Nanobody variants against an Endozoicomonas chalcone isomerase family protein

Target sequence: MCSNTKFDYNSGFWDIYEAQLKTPSGHYDVVDKPVDTDLALLIDYRRKISKKRLLSATEEQWVHLGVSREDRKRWIQELSKIWKGVREGDRLVFVLSASGGRFFFGRQFLGSIDDLTLARAFMDIWLSERTAYPKLRKQLIGE

Starting nanobody, numbered sequentially along the chain: EVQLVESGGGLVQAGGSLRLSCVASGITIGYQSMAWYRQPPGNERDWVATIGSFGTYYADSVKGRFTVSRDNAKNTLYLQMNSLEPEDTATYYCWDLFYDIWGQGTLVTVSS

Backbone model:
């Protein structure tokens, strides 16, 4: 069920983070899973990344996915209130539920997003069929 | 400390019923996404049922026979198992998506 994937975003580094997707059933597919389900994304960072870089990388992915400028501006402000920079060995956990999204450093609660549209759009960076990283998506969903 | 403790397992004849309980401590299980898994003897853990913020879901092998529910006042997750079959024999575990923790398990043996 776990997948480990390296993210190399225009840096020339082979190993930026490892990611895992956890689902309540241990599976992620259209037949066995409703359209909306609780998900947990675990990101284990292998490099120091500034808050500014995390936010800009997130917005770049939303541009790729066609998210409007108005939504991106508002959503980046929301994330900026919650996020901080990460270092090697830090684990960021994002939990998607019907009430929105929750971020954790390890098991320590970091902040929440009540906007379910934002929370889904964040998860779509990895799980959309239009993701910039189709190999990572396949690994995360067990394909 | 966050802890999940299952109970209610035992020996039952085919066609019988059992209700399993999973008492949580150190967390409030409100909208937690929680699941029941089972591990048949000599096999891997298989997903059984989920209760989460979007509703309840079941593996095909248990649909119509098992019901997952929770009692927030008792901070307890339940699995009602009806029309039990010998292939339901397994150690049953509860699991919390959020904390990624498991209980110790409770053994259910269904005799033919």
């Amino acid at each position: 069920m776990c997948s480990n994937t390296k993210f190399d975003y225009n840096s020339g580094f082979w190993d930026i983070y490892e990611a895992q997707l956890k689902t309540p059933s241990g599976h992620y597919d259209v037949v066995d899973k409703p359209v909306d389900t609780d998900l947990a994304l675990l990101i284990d960072y292998r490099r120091k990344i500034s808050k500014k870089r995390l936010l800009s990388a997130t917005e770049e992915q939303w541009v790729h996915l066609g998210v409007s400028r108005e939504d991106r501006k508002r959503w980046i402000q929301e994330l900026s209130k919650i996020w901080k920079g990460v270092r090697e060995g830090d684990r960021l956990v994002f939990v998607l539920s019907a009430s929105g999204g929750r971020f954790f450093f390890g098991r320590q609660f970091l902040g929440s997003i009540d906007d379910l549209t934002l929370a889904r759009a964040f998860m779509d960076i990895w799980l959309s069929e239009r993701t910039a990283y189709p190999k990572l998506r396949k690994q995360l969903i067990g394909e | 400390e966050v802890q999940l403790v299952e109970s209610g397992g035992g020996l039952v004849q085919a066609g019988g019923s059992l209700r399993l309980s999973c008492v949580a401590s150190g967390i409030t299980i409100g909208y937690q996404s929680m699941a029941w898994y089972r591990q048949p003897p000599g096999n891997e853990r298989d997903w059984v049922a989920t209760i989460g913020s979007f509703g309840t879901y079941y593996a095909d092998s248990v649909k119509g026979r098992f019901t997952v529910s929770r009692d927030n006042a008792k901070n307890t997750l339940y699995l009602q198992m009806n029309s039990l079959e010998p292939e339901d024999t397994a150690t049953y575990y509860c699991w919390d998506l959020f904390y990624d923790i498991w209980g110790q398990g409770t053994l259910v043996t269904v005799s033919s």

All structures and binding outcomes here were predicted in silico, not measured.

1. F54L+I101T made the modelled interaction far weaker. The binder's Phe54, in CDR2, had rested against target Asp36, Thr37, Asp38, Ser97 and Ala98, while Ile101 in CDR3 only grazed target Arg107. The variant could not be placed reliably, so its contacts were unknown. Losing the broad aromatic ring seemed the likelier cause, although the swaps were not separated.

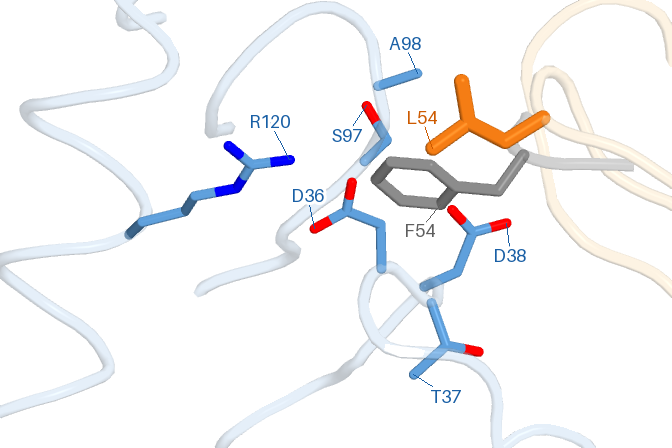
F54L overlaid on the parent's pose near target Asp36, Thr37, Asp38, Ser97 and Ala98, with the old side chain gray, the new one orange and target residues blue. These views use one predicted model apiece and draw its polar contacts as dashes; the discussion ignores those that don't recur across predictions.

2. S33A+F98Y scored above the starting design and became the parent sequence. In CDR1, Ala33 stayed against target Asp38 but gave up serine's hydrogen bond to it. In CDR3, Phe98 had lain on target Val95 and Phe104, whereas Tyr98 leaned on Arg102 and hydrogen-bonded to it. Tyrosine can offer an arginine both a ring and a polar group, but either swap could have supplied the gain.

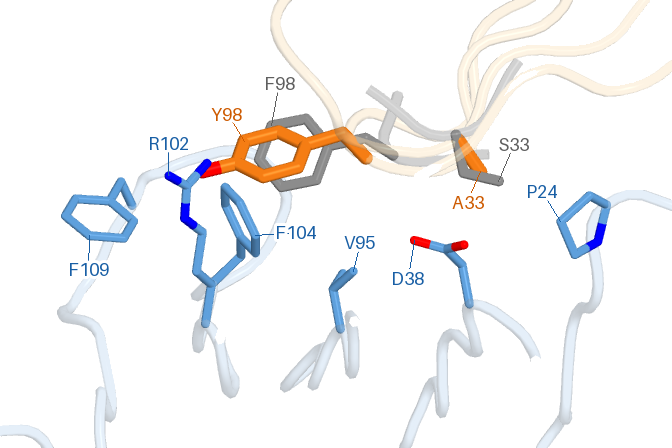
S33A+F98Y, with target Asp38, Val95, Arg102 and Phe104.

3. F54H+L97N was predicted to be strongly deleterious, and no dependable pose emerged. Phe54 had covered the target patch around Asp38 and Ala98, and Leu97 in CDR3 had sat against target Lys22, Asp38, Leu39 and Ala40. Both swaps put polar groups in place of hydrophobic ones, which probably cost packing at one site or both.

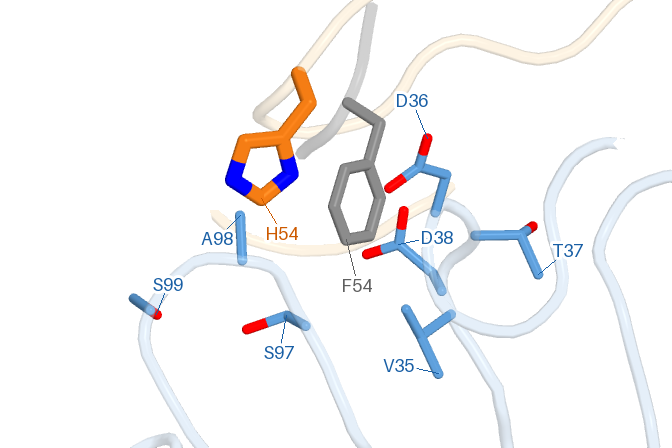
F54H overlaid on the parent's pose, with target Asp36, Thr37, Asp38, Ser97 and Ala98.

4. F54L alone gave a much poorer predicted binder, again without a trustworthy pose. Leucine is hydrophobic too, so the target surface formed by Asp36 to Asp38, Ser97 and Ala98 apparently needed phenylalanine's size and flat face. This swap could have been enough to explain the first variant's result.

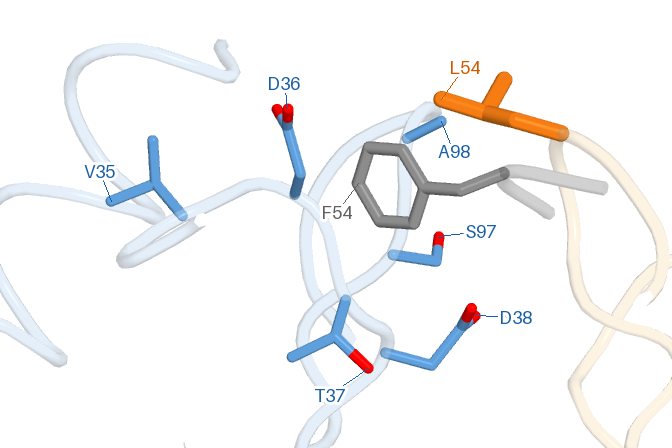
F54L overlaid on the parent's pose, with target Val35 to Asp38, Ser97 and Ala98.

5. S53Q+Y57D, both in CDR2, was predicted to be neutral and was not kept. Gln53 lost serine's side-chain hydrogen bond to target Asp38, retained the backbone one, and reached further to bond with Ser97 and Ser99, perhaps an even trade. Tyr57 had only brushed target Asp36, so little was lost when Asp57 made no lasting contact.

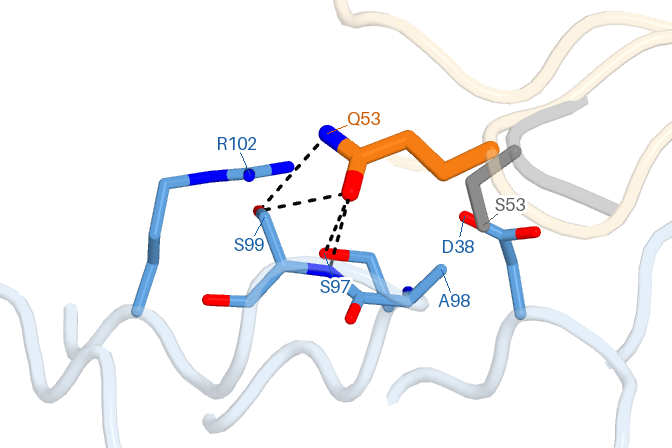
S53Q, with target Asp38, Ser97, Ala98 and Ser99.

6. L97R lowered predicted affinity sharply and left the pose uncertain. Leu97 had fitted against target Lys22, Asp38, Leu39 and Ala40. Despite the nearby aspartate, a long, positively charged side chain probably suited this partly hydrophobic spot poorly, especially beside a lysine.

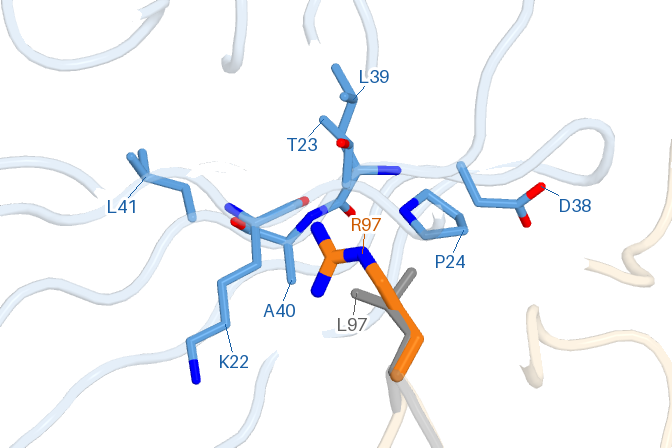
L97R overlaid on the parent's pose, with target Lys22, Asp38, Leu39 and Ala40.

7. Y99L, in CDR3, strengthened the modelled interaction and was carried forward. Tyr99 had lain against target Arg107 alone, while Leu99 also reached Phe104, a natural partner for an aliphatic side chain. Neighbouring contacts shifted as well: the binder's Tyr31 backbone bonded to target Arg102, and framework Trp47 engaged target Pro24 as Tyr37 and Trp95 let go of it. The added hydrophobic contact was a plausible source of the gain.

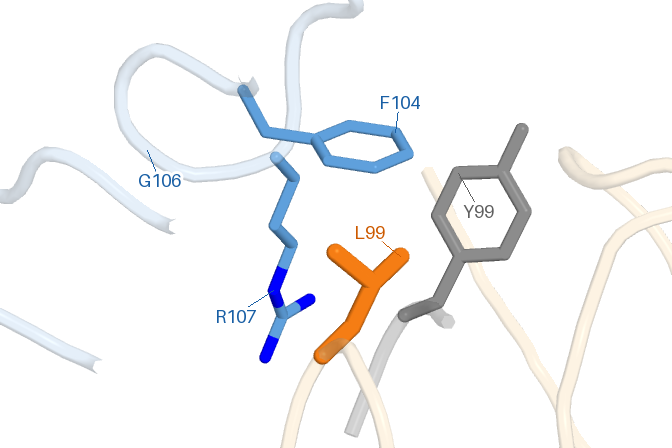
Y99L, with target Phe104, Gly106 and Arg107.

8. S53Y+Y98M scored far below the parent sequence, with no credible pose. Ser53 had hydrogen-bonded to target Asp38 and the Ala98 backbone. Tyr98 by now also bonded to Asp38 while resting on target Val95 and Arg102. A bulky ring at 53 may have crowded the site, or flexible methionine may have been a poor substitute for the ring at 98.

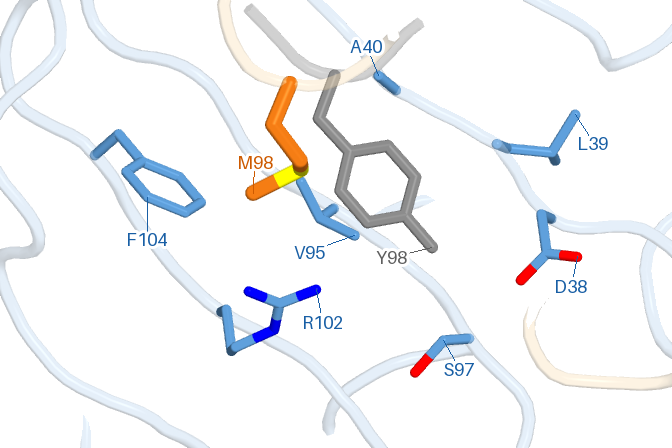
Y98M overlaid on the parent's pose, with target Asp38, Val95, Arg102 and Phe104.

9. Q32W+D100I was a poorer predicted binder. In CDR1, Trp32 traded glutamine's hydrogen bond to target Arg102 for contact with Phe104. In CDR3, Ile100 lost aspartate's salt bridge to target Lys22 and only skimmed Lys22, Leu42, Arg91 and Arg107. Removing an acid from such basic surroundings was probably costly, though the change at 32 may have contributed.

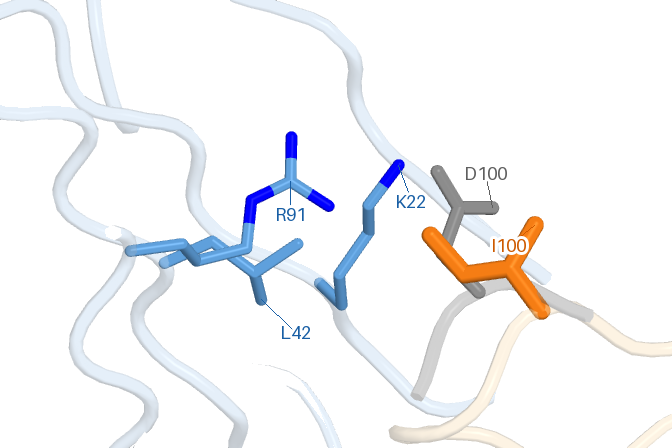
D100I, with target Lys22, Leu42 and Arg91.

10. Q32V weakened the modelled interaction greatly. Gln32 had hydrogen-bonded to target Arg102, but the short, nonpolar valine made no stable contact. The binder's Tyr98 also came off Arg102, while Tyr31 settled onto it. In this pose, position 32 seemed to need enough length to reach the target, which tryptophan had provided and valine could not.

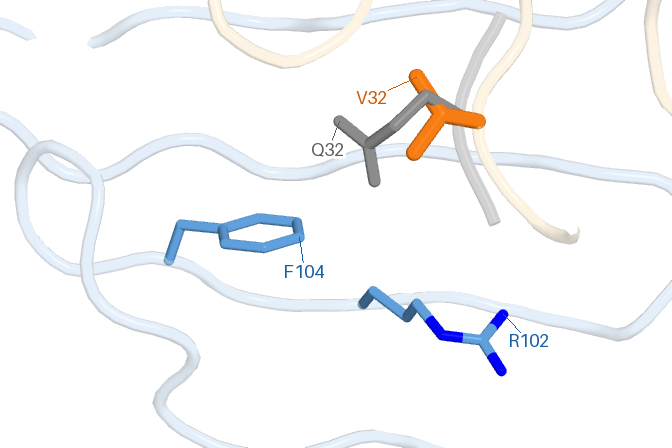
Q32V, with target Arg102 and Phe104.

11. L97I+D100E raised predicted affinity and became the parent sequence. Glu100 kept the salt bridge to target Lys22, added one to Arg91 and lay against Leu42, probably thanks to its extra methylene. Ile97 retained Lys22 but left target Thr23 and Pro24. The pose also shifted: the binder's Trp47 left Pro24, and its N-terminal Glu1 and Val2 met target Arg107, with Val2 forming a backbone hydrogen bond there and touching Phe104. The longer acid was an appealing explanation, but it was not tested alone.

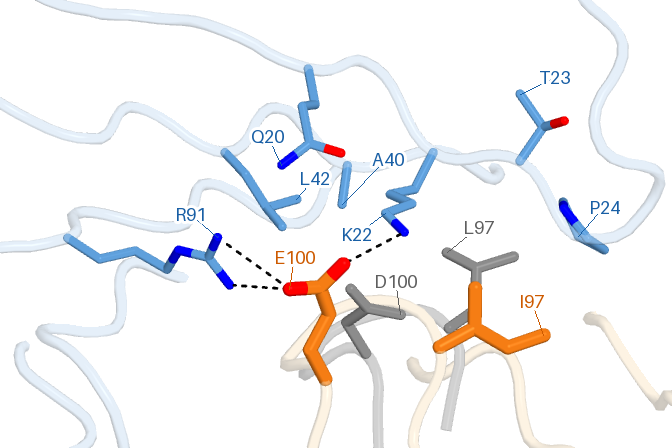
L97I+D100E, with target Lys22, Thr23, Pro24, Leu42 and Arg91.

12. Y57M was predicted to be highly deleterious. In the shifted pose, Tyr57 lay on target Pro24 and Ser25, whereas Met57 hardly reached Ser25. The binder's Thr50 also left Pro24, and Ser53 lost its backbone bond to target Asp38. Aromatic rings pack well on proline, which may explain why a tyrosine that was dispensable in variant 5 mattered once it occupied this loop.

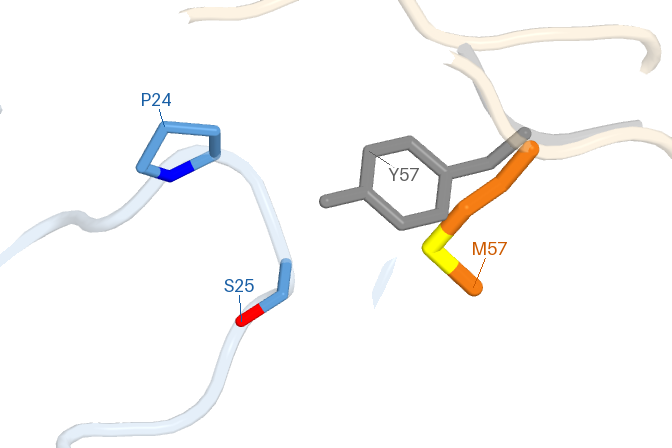
Y57M, with target Pro24 and Ser25.

13. G26R+I101D scored well below the parent sequence, a large drop. Gly26 in CDR1 had lightly touched target Phe104 and Phe109, and Ile101 had rested on Arg107. Neither new side chain held a contact, even though Asp101 might have paired with that arginine. The pose moved, returning the binder's Trp47 to target Pro24 and undoing the N-terminal contacts. Either swap could have disturbed this edge of the interface.

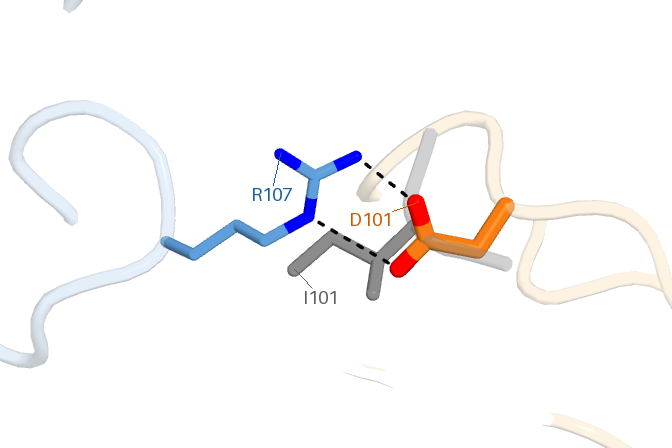
I101D, with target Arg107.

14. T28I+G55R was predicted to be beneficial and was adopted. In CDR1, Thr28 had made no persistent contact, but Ile28 packed against target Arg102, whose long side chain offers some nonpolar surface. Position 55 in CDR2 stayed off the target as either glycine or arginine. The contacts pointed toward Ile28, without excluding an indirect effect of Arg55.

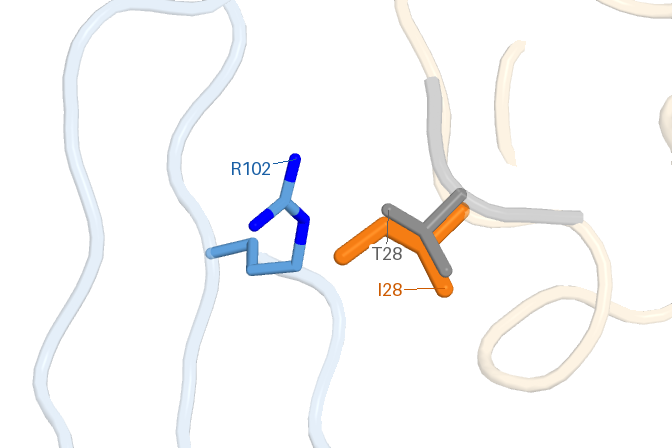
T28I, with target Arg102.

15. I28V+L99A gave a far poorer predicted binder. Val28 fell away from target Arg102, and Ala99 lost leucine's contacts with target Val93 and Phe104, merely grazing Arg107. The binder's Val2 and Ile27 also came off Phe104. Shortening these side chains probably loosened the hydrophobic cluster there, though their separate shares were unknown.

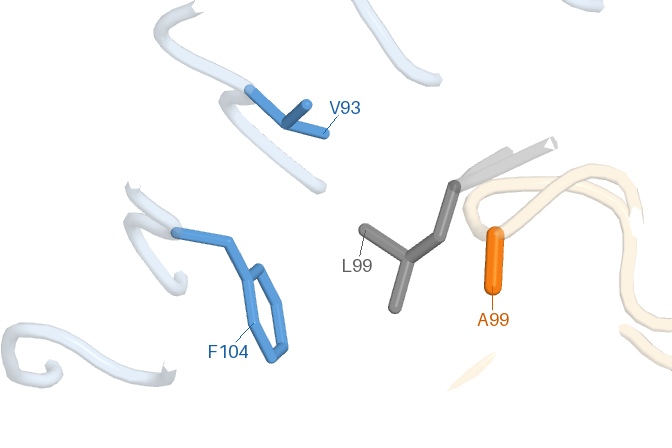
L99A, with target Val93 and Phe104.

16. Q32T+Y98F left predicted affinity about level, and the parent sequence was retained. Phe98 lost tyrosine's hydrogen bonds to target Asp38 and Leu39 but still lay against Lys22, Thr23, Leu39, Ala40 and Val95, suggesting that the ring mattered more than the hydroxyl. Thr32 made no steady contact, but Gln32 had been only marginally engaged in this pose. Elsewhere, the binder's Tyr31 gained target Phe104 and Phe109 as Val2 lost Phe104 and Arg107.

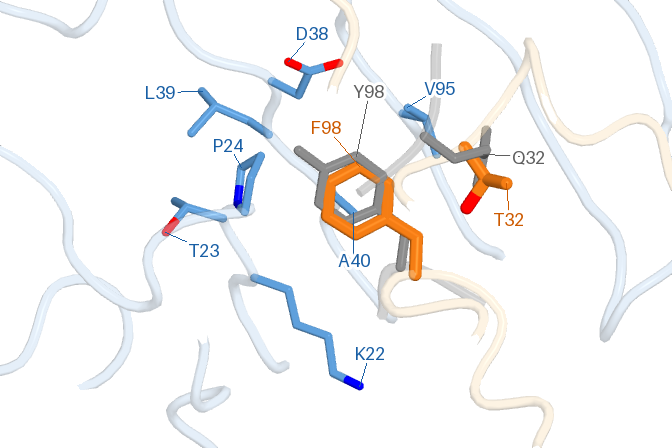
Q32T+Y98F, with target Lys22, Thr23, Pro24, Asp38, Leu39, Ala40 and Val95.

The best design was variant 14, which carried T28I+S33A+G55R+L97I+F98Y+Y99L+D100E. It scored far above the starting nanobody and had a confidently modelled interface.

Final sequence: EVQLVESGGGLVQAGGSLRLSCVASGIIIGYQAMAWYRQPPGNERDWVATIGSFRTYYADSVKGRFTVSRDNAKNTLYLQMNSLEPEDTATYYCWDIYLEIWGQGTLVTVSS

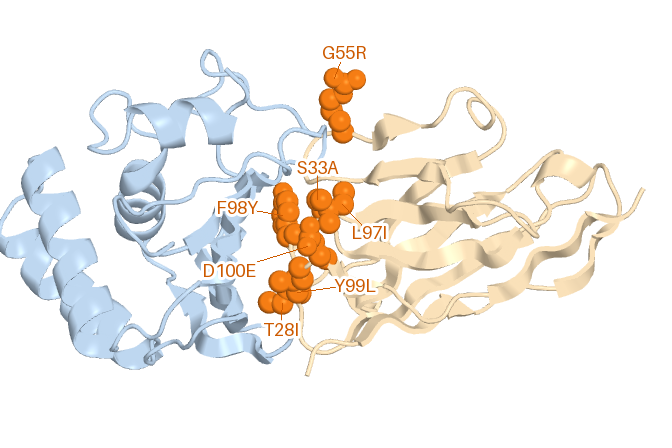
The final complex, with the target pale blue, the binder pale orange and side chains that differ from the start shown as orange spheres.

For this target, the predictions favored a CDR3 that combined hydrophobic packing with a well-placed acid. Binder position 97 suited a branched aliphatic residue beside target Lys22, and 98 an aromatic ring among Leu39, Ala40 and Val95. Leucine at 99 covered target Val93 and Phe104, and glutamate at 100 reached both Lys22 and Arg91. In CDR2, the predictions favored phenylalanine at 54 against target Asp38, a hydrogen-bonding serine or glutamine at 53 and, in the final pose, tyrosine at 57 on Pro24. Ile28 on target Arg102, with the N-terminus and Ile101 around Arg107, completed the interface.

The clearest things to avoid, each predicted to be strongly deleterious alone, were leucine at 54, arginine at 97, methionine at 57 when it faced Pro24, and valine at 32 when glutamine there bonded to Arg102. Paired swaps also argued, less directly, against shrinking 28 or 99, removing the acid at 100, losing the ring at 98, placing a ring at 53, or adding charge at 26 or 101.